How does an antibody grip a surface where bulky tryptophans lie among charged aspartates and an arginine? It has to cover the nonpolar rings while leaving each nearby charge with either water or a partner. That is the problem posed by this site on an archaeal GyrI-like domain-containing protein. Every structure and binding change described here is a computational prediction, not an observation.

The target sequence: MGSAVESVTCCEEMHKAFDAKANGDVQVGELPAITRVTGRVAWYVYQGPYQDISSEGWDVFWRKFATANLKMEGAPGDVYVCGPGCHKEDRQEKMLTILWAPVV

The starting antibody Fv: VH: EVQLVESGGGLVQPGGSLRLSCAASGFDISNDAIHWVRQAPGKGLEWVAAIRVSRGKTYYADSVKGRFTISADTSKNTAYLQMNSLRAEDTAVYYCSRPWHGYRDAVWGQGTLVTVSS VL: DIQMTQSPSSLSASVGDRVTITCRASQDDEVLVAWYQQKPGKAPKLLIYSNNLLQSGVPSRFSGSRSGTDFTLTISSLQPEDFATYYCQQKDGYRLTFGQGTKVEIK

Structure prediction before any mutation:
């Protein structure tokens, strides 16, 4: 087991970097250095509340992962790049979390 | 550290009622869905109900719809299954479970036996 | 409403045998399937999640695969501790459906 969780305090830069990919396709490659995740990964930008991360984030990621015929090479993780500390109330829908898994 | 513990099983007559409890420790049920799965003696696993705790959304198998009610009390970190109008075919070990999600392992309790018999 | 048809219902095998268990989903949606092992008197134990991903701590002799609506659990070389009942389980949002189980017995 193992999950790497990193928090960043500035949501403006994170939205600029990730909004275009939010709730879209799985990416393969390196994550931006600001996430501090290294190596080749499959990754997915989930935008939304933590309460829905299982169904709207992880389940979506795993379906797309399987469809892309990717092979996992280590423990997956998540990175909280924009959390509740960066938004006022009523902005849970704007939280950003990166779901990732190392791949061959 | 992550644990689910069921309680409240026992012997009950047909038409009777029981309330099962599922106490969670090591995680906050408000961020998860909690399920009940039952297994009649010598039989396979049968999904019974689920609650999406933060949303209060409930789901039931057709075999129990209208008779069973799943609920949660986040202040006690506990889910419940209220079983009414019990029938002999409801006799089973009842497990509560948090199914696998993301990369996190499935969590199962050890089960509580409900026997419906005259 | 997705149904899972698991086969066989039981099988006999010897230590060292390759064992294959199949579940067929009633719909050709992008279903995520898990595989569980259950020993008598115990809760189920997760082996495989998301069709083919091996759960941490599970021996590599266990593998999962998908071909269309057919999902397969394979034990490449059966060990004495693998005699148990196996269940497939699909997840459709918050509804679960289990296969009826496959009892693997010693020959």
């Amino acid at each position: 087991m193992g999950s790497a969780v990193e928090s960043v305090t500035c949501c403006e830069e994170m939205h600029k970097a990730f909004d275009a990919k939010a709730n879209g396709d799985v990416q393969v490659g390196e994550l931006p250095a600001i996430t501090r995740v290294t190596g080749r990964v499959a990754w997915y930008v989930y935008q939304g509340p933590y309460q829905d991360i299982s169904s709207e984030g992880w389940d979506v990621f795993w379906r797309k992962f399987a469809t892309a015929n990717l092979k996992m090479e280590g423990a997956p993780g998540d990175v909280y790049v924009c959390g509740p500390g960066c938004h006022k109330e009523d902005r849970q829908e704007k939280m950003l979390t990166i779901l990732w898994a190392p791949v061959v | 550290e992550v644990q689910l513990v069921e309680s409240g099983g026992g012997l009950v007559q047909p038409g009777g009622s029981l309330r099962l409890s599922c106490a969670a420790s090591g995680f906050d049920i408000s961020n998860d869905a909690i399920h009940w799965v039952r297994q009649a003696p010598g039989k396979g696993l049968e999904w019974v109900a689920a609650i999406r705790v933060s949303r209060g959304k409930t789901y039931y198998a057709d075999s129990v719809k209208g008779r069973f009610t799943i609920s949660a009390d986040t202040s006690k970190n506990t889910a419940y299954l209220q079983m009414n109008s019990l029938r002999a075919e409801d006799t089973a070990v009842y497990y509560c479970s948090r199914p696998w999600h993301g990369y996190r392992d499935a969590v199962w309790g050890q089960g509580t036996l409900v026997t419906v018999s005259s | 409403d997705i149904q899972m048809t698991q086969s066989p219902s039981s099988l006999s095998a010897s230590v060292g045998d390759r064992v294959t268990i199949t579940c067929r989903a009633s719909q050709d949606d992008e279903v995520l399937v898990a595989w569980y092992q259950q020993k008598p008197g115990k809760a189920p134990k997760l082996l495989i999640y998301s069709n083919n991903l091996l759960q941490s701590g599970v021996p590599s002799r266990f593998s999962g695969s998908r071909s269309g609506t057919d999902f397969t659990l394979t034990i490449s070389s059966l060990q004495p501790e693998d005699f148990a009942t196996y269940y497939c389980q699909q997840k459709d949002g918050y509804r679960l459906t289990f296969g009826q189980g496959t009892k693997v017995e010693i020959k």

Antibody residues carry H: for the heavy chain or L: for the light chain, numbered sequentially along each. Target residues have no prefix.

H:Arg52 forms a salt bridge with Asp52, and the backbone of H:Gly102 in CDR-H3 hydrogen-bonds to Trp62. Does H:R52K/H:G102R leave binding intact? No, it severely impairs predicted binding. No reliable bound structure emerges. Lysine keeps the charge, so crowding at the former glycine is the likelier cause, though neither mutation is tested alone.

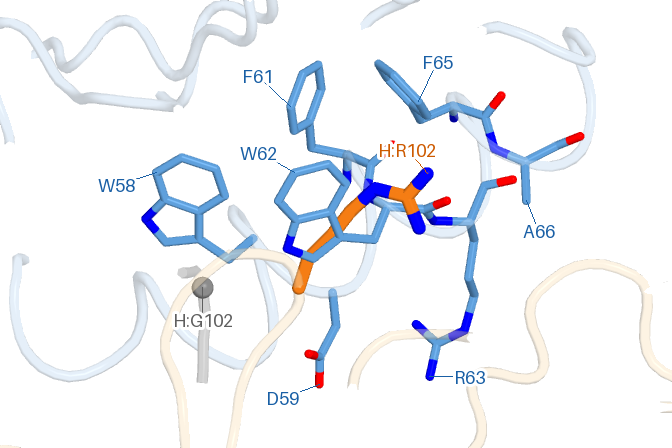
H:G102R laid onto the earlier pose near Trp58, Asp59 and Trp62, with the old residue gray, the new side chain orange and target residues blue. Throughout, dashed lines are the polar contacts of just the one model drawn; the text counts only contacts that most of the models share.

H:Arg104 in CDR-H3 pairs with the charge of Asp78. Would one anticipate weaker binding from H:R104Y than from the starting design? No, comparable binding is predicted, and the mutation is not kept. The tyrosine only grazes Met1 and Asp78, while H:Trp100 settles against Trp62, perhaps offsetting the lost salt bridge.

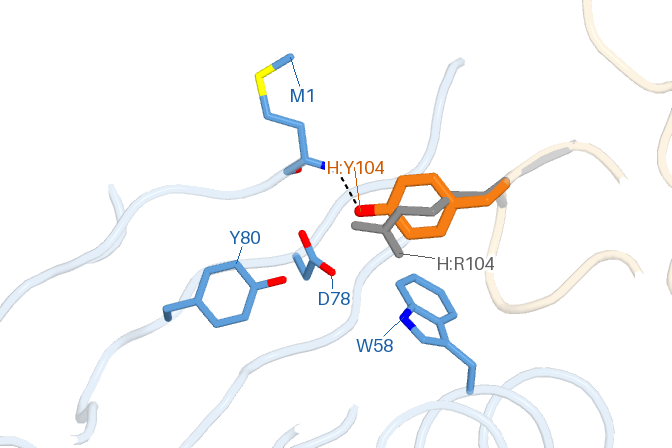
H:R104Y beside Met1, Trp58, Asp78 and Tyr80.

H:His101 rests against Ser54, next to the glycine that bonds to Trp62. Does H:H101T/H:G102L bind less well than the starting design? Yes, it is predicted to bind far less well, and its placement is uncertain. A branched leucine may not fit where glycine lies close to the target, although the threonine could share the blame.

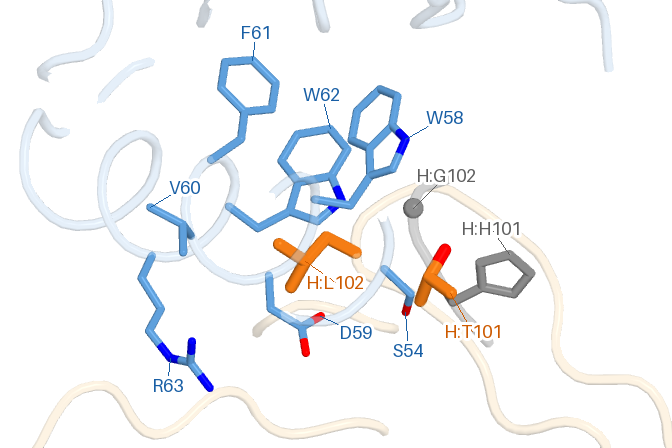
H:H101T/H:G102L laid onto the earlier pose near Ser54, Trp58 and Trp62.

H:Arg55 in CDR-H2 also forms a salt bridge with Asp52, whereas L:Ser56 has no lasting target contact. Does H:R55F/L:S56Q leave binding intact? Yes, predicted binding is essentially untouched, and the starting design stays. The phenylalanine merely brushes Gln51, and H:Ser54 loses its packing there. This salt bridge seems dispensable, possibly because H:Arg52 still partners Asp52.

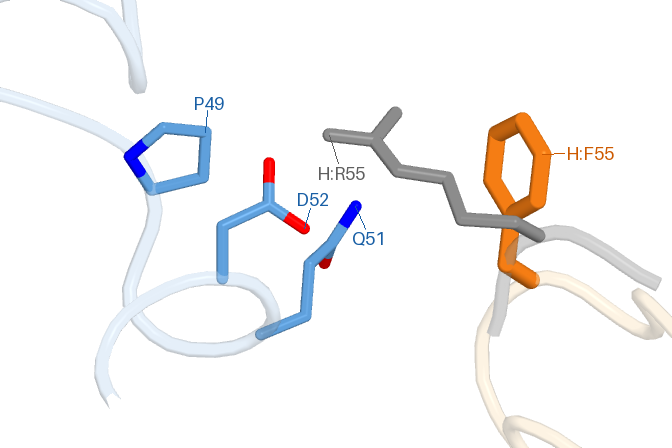
H:R55F beside Pro49, Gln51 and Asp52.

H:Tyr103 lies against Trp58, Pro76 and Gly77 and hydrogen-bonds to Asp78, while H:His101 touches Ser54. Would one anticipate weaker binding from H:H101L/H:Y103H? Yes, much weaker binding is predicted, with no dependable arrangement of the complex. A smaller, more polar histidine may cover the tyrosine's patch poorly, but its effect cannot be separated from the leucine's.

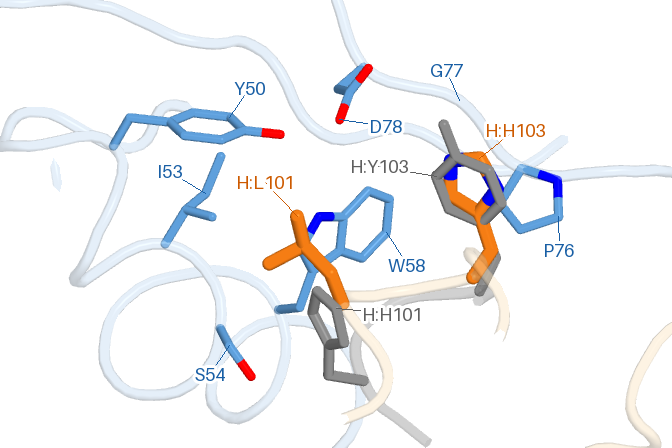
H:H101L/H:Y103H with Ser54, Trp58, Pro76 and Asp78.

H:Trp100 in CDR-H3 makes only glancing contact with Trp62. Does H:W100F bind less well than the starting design? No, it is predicted to bind about as well, and is not adopted. Phenylalanine skims Trp62 in the same way, and H:Tyr103 adds packing against Asp78. Either ring apparently serves at this marginal contact.

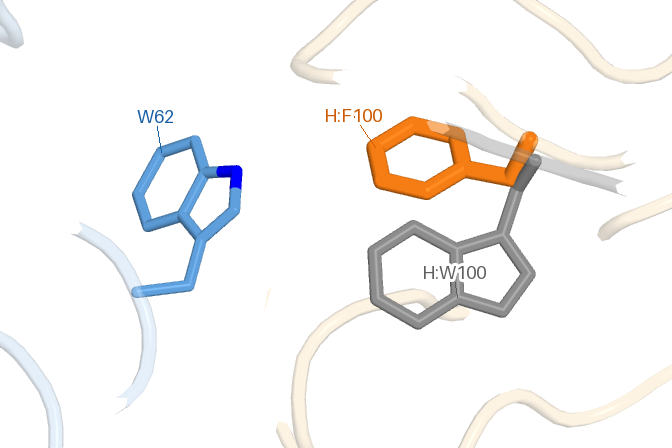
H:W100F next to Trp62.

H:Ile29 in CDR-H1 has no regular contact with the target, while H:Tyr103 spans the patch from Trp58 to Asp78. Does H:I29F/H:Y103G leave binding intact? No, computed binding falls sharply, and the antibody cannot be placed with confidence. Glycine removes both ring and hydroxyl and may loosen the loop, though an effect of the phenylalanine cannot be excluded.

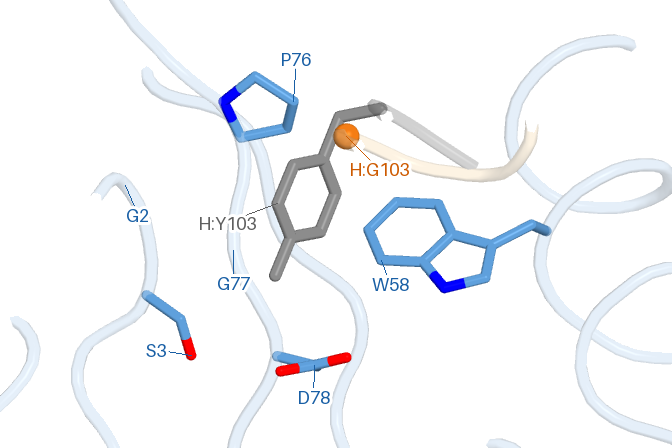
H:Y103G with Trp58, Pro76, Gly77 and Asp78.

In CDR-L2, L:Asn52 makes no consistent target contact, and L:Leu53 leans on Trp62 and Met72. Would one anticipate weaker binding from L:N52Q/L:L53N? No, better binding is predicted, and this becomes the best design so far. L:Gln52 hydrogen-bonds to the backbone of Leu70, plausibly because its extra methylene supplies the reach. L:Asn53 keeps the leucine's contacts, and H:Trp100 closes against Trp62. The gain belongs to the pair, and both are carried forward.

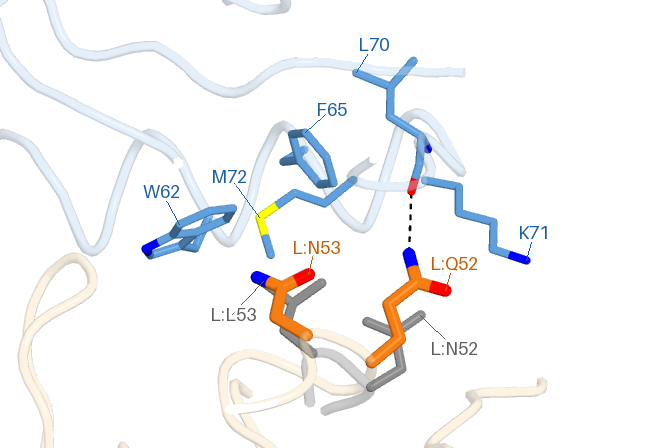
L:N52Q/L:L53N beside Trp62, Leu70 and Met72.

H:His101 sits against Ser54, and L:Val31 in CDR-L1 has no stable contact. Does H:H101Y/L:V31P bind less well than the best design so far? No, it is predicted to bind better, and both mutations are kept. H:Tyr101 reaches Trp58 as well as Ser54. H:Arg104 engages Asp78 by a salt bridge and Tyr80 by a hydrogen bond, while H:Trp100 eases off Trp62. The larger ring probably helps by covering more nonpolar surface, though the proline, still without a contact, might shape its own loop.

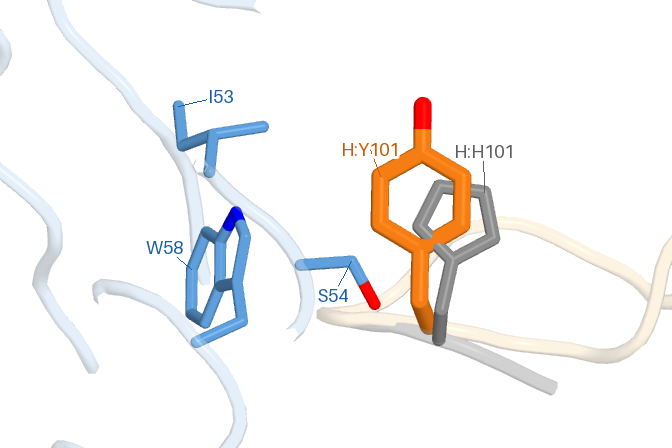
H:H101Y beside Ile53, Ser54 and Trp58.

H:Tyr101 now covers Ser54 and Trp58, and H:Gly102 retains its backbone bond to Trp62. Does H:Y101H/H:G102M leave binding intact? No, predicted binding is greatly impaired, and no convincing complex forms. Earlier designs dock with histidine at this position, so suspicion falls mainly on the methionine replacing glycine.

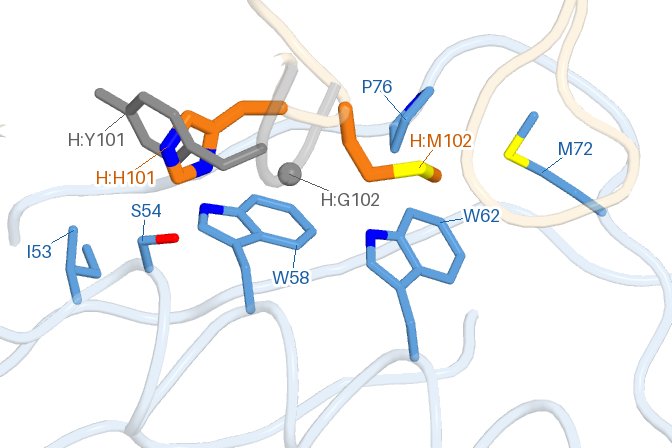
H:Y101H/H:G102M laid onto the earlier pose near Ser54, Trp58, Trp62 and Met72.

With H:Tyr101 on Ser54 and Trp58, and L:Gln52 bonded to Leu70, would one anticipate weaker binding from the double reversion H:Y101H/L:Q52N? Yes, weaker binding is predicted. Histidine keeps Ser54 but misses Trp58, and asparagine lets go of Leu70. This suggests that the longer side chains earn their place through reach, without showing which matters more.

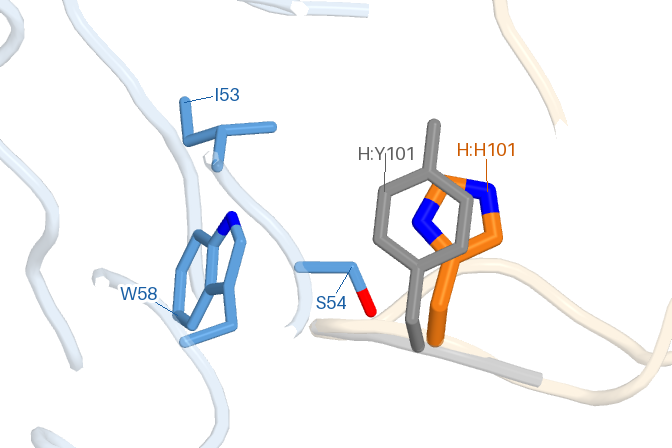
H:Y101H beside Ile53, Ser54 and Trp58.

H:Arg55 pairs with Asp52, and H:Tyr103 nestles against Trp58, Pro76, Gly77 and its hydrogen-bond partner Asp78. Does H:R55K/H:Y103M bind less well than the best design so far? Yes, far less well in the prediction. Lysine preserves the salt bridge, and methionine touches the same patch without the hydrogen bond. H:Tyr101 also loses Trp58, and H:Arg104 loses its bonds to Asp78 and Tyr80. The tyrosine may therefore help position its loop neighbours in a way that flexible methionine does not.

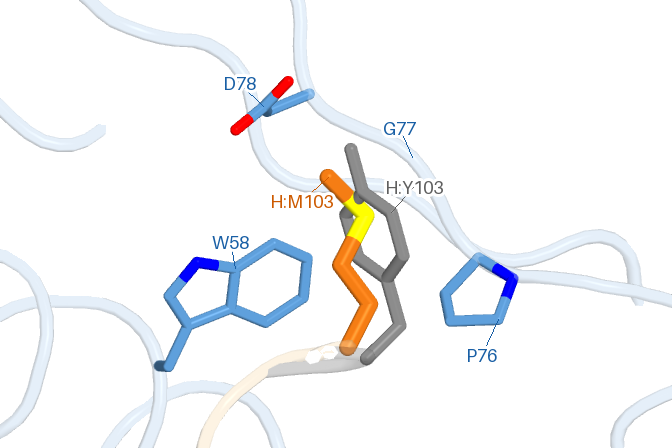
H:Y103M with Trp58, Pro76, Gly77 and Asp78.

H:Tyr103 occupies that same patch, and L:Asn53 contacts Trp62 and Met72. Does H:Y103G/L:N53L leave binding intact? No, modelled binding is far poorer, with no trustworthy bound structure. The starting design accommodates this leucine, which points to the missing tyrosine as the main cause.

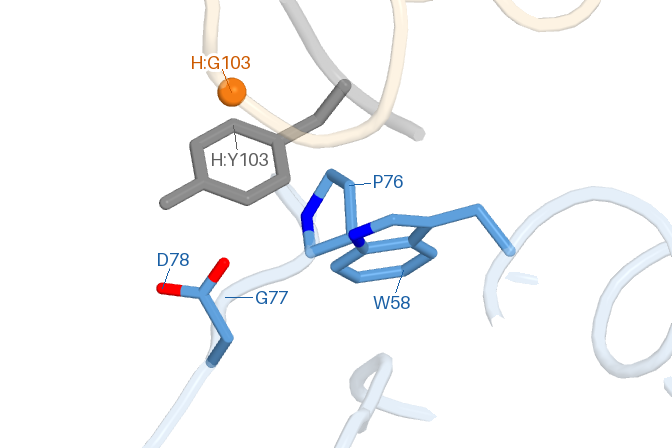
H:Y103G near Trp58, Pro76, Gly77 and Asp78.

L:Asn51 in CDR-L2 only just reaches Ala66. Would one anticipate weaker binding from L:N51F? No, stronger binding is predicted, and this becomes the best design so far. The phenylalanine touches Ala66 just as lightly, so its own contacts do not explain the gain. In neighbouring CDR-L1, L:Glu30 gains a salt bridge with Arg63 and L:Pro31 meets Arg63 and Ala66, while L:Leu32 leaves Trp62. The ring may act indirectly, nudging that loop against the target helix.

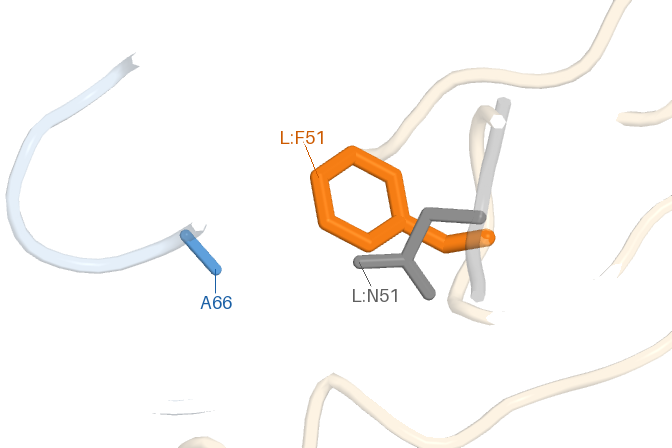
L:N51F next to Ala66.

H:Arg104 holds both Asp78 and Tyr80. Does H:R104P bind less well than the best design so far? Yes, it is predicted to bind much less well. Proline makes neither bond and only grazes Pro76, while H:Tyr101 slips off Trp58 and L:Asn53 off Trp62. Since tyrosine is tolerated here in the starting design, the damage may reflect proline's constrained backbone as well as the lost bonds.

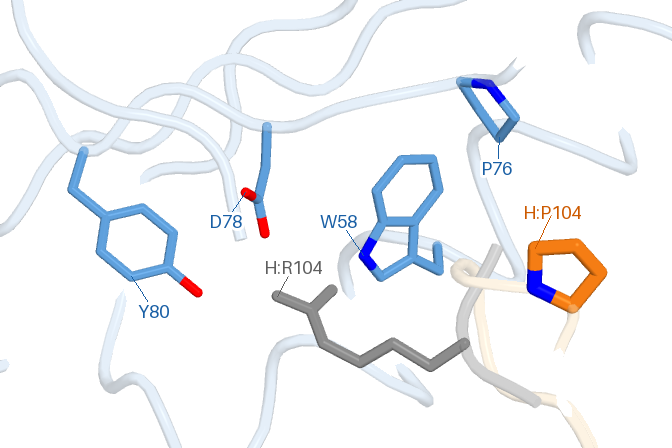
H:R104P with Trp58, Pro76, Asp78 and Tyr80.

H:Asn31 in CDR-H1 lightly touches Tyr50 and Gln51, and H:Tyr103 still stretches from Trp58 to Asp78. Does H:N31S/H:Y103P leave binding intact? No, it impairs predicted binding. Serine keeps the same faint contacts. Proline retains Trp58 and Pro76 but gives up Gly77 and Asp78, and the bond from H:Gly102 to Trp62 disappears. Its compact ring seems to replace only part of what tyrosine provides.

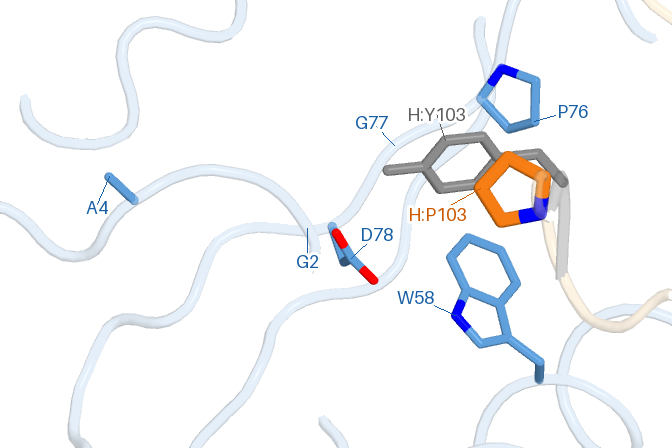
H:Y103P with Trp58, Pro76, Gly77 and Asp78.

H:Gly102 bonds to Trp62 through its backbone. Would one anticipate weaker binding from H:G102E alone? Yes, far weaker binding is predicted. Glutamate keeps that bond, hydrogen-bonds to Ser54 and presses against Ser54 and Trp58, and L:Leu32 regains Trp62. However, H:Tyr101 loses Trp58, and H:Arg104 loses its bonds to Asp78 and Tyr80. The added side chain appears to win contacts at its neighbours' expense, and its charge may suit this acidic surface poorly.

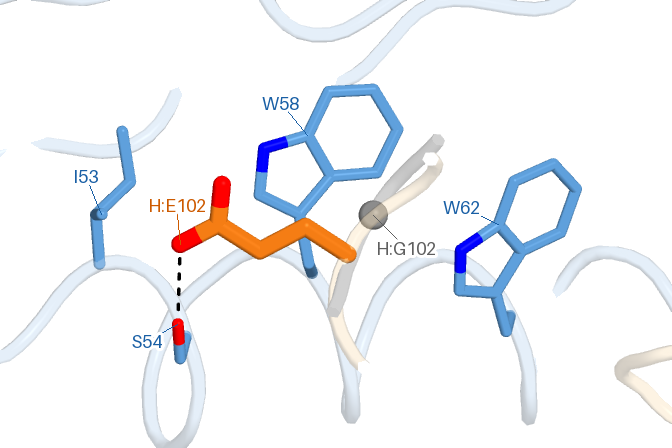
H:G102E beside Ile53, Ser54, Trp58 and Trp62.

The best design overall carries H:H101Y/L:V31P/L:N51F/L:N52Q/L:L53N. It is predicted to bind far better than the starting antibody, with a confidently modelled interface.

Its sequence: VH: EVQLVESGGGLVQPGGSLRLSCAASGFDISNDAIHWVRQAPGKGLEWVAAIRVSRGKTYYADSVKGRFTISADTSKNTAYLQMNSLRAEDTAVYYCSRPWYGYRDAVWGQGTLVTVSS VL: DIQMTQSPSSLSASVGDRVTITCRASQDDEPLVAWYQQKPGKAPKLLIYSFQNLQSGVPSRFSGSRSGTDFTLTISSLQPEDFATYYCQQKDGYRLTFGQGTKVEIK

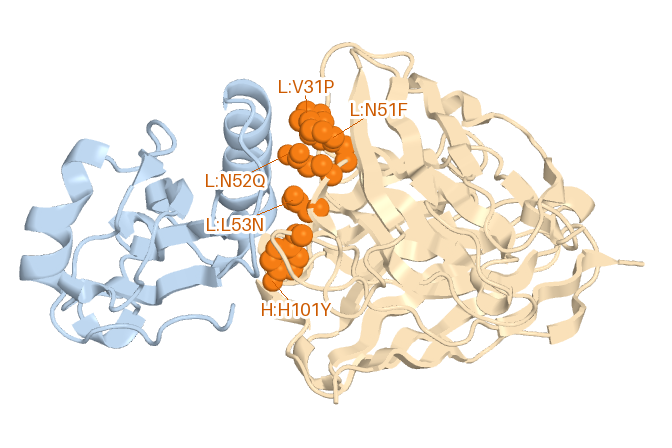
The whole final complex, with the target pale blue, the antibody pale orange and the side chains that differ from the start as orange spheres.

What, then, does this target want from a binder? The predictions favor a CDR-H3 with two tyrosines flanking a glycine. H:Tyr101 covers Ser54 and Trp58, H:Gly102 offers its backbone to Trp62, and H:Tyr103 combines packing on Trp58, Pro76 and Gly77 with a hydrogen bond to Asp78. Around this core, charges meet their opposites: H:Arg104 with Asp78, H:Arg52 and the more dispensable H:Arg55 with Asp52, L:Lys91 with Asp59, and L:Glu30 with Arg63.

In the light chain, L:Tyr49, L:Ser50 and L:Asn53 surround Trp62, and L:Tyr94 bonds to Ser55. The predictions also favor a polar side chain long enough to reach the Leu70 backbone, as L:Gln52 does, and the bulky L:Phe51, whose benefit seems indirect. They argue against adding a side chain at H:Gly102, replacing H:Tyr103 or putting proline in place of H:Arg104.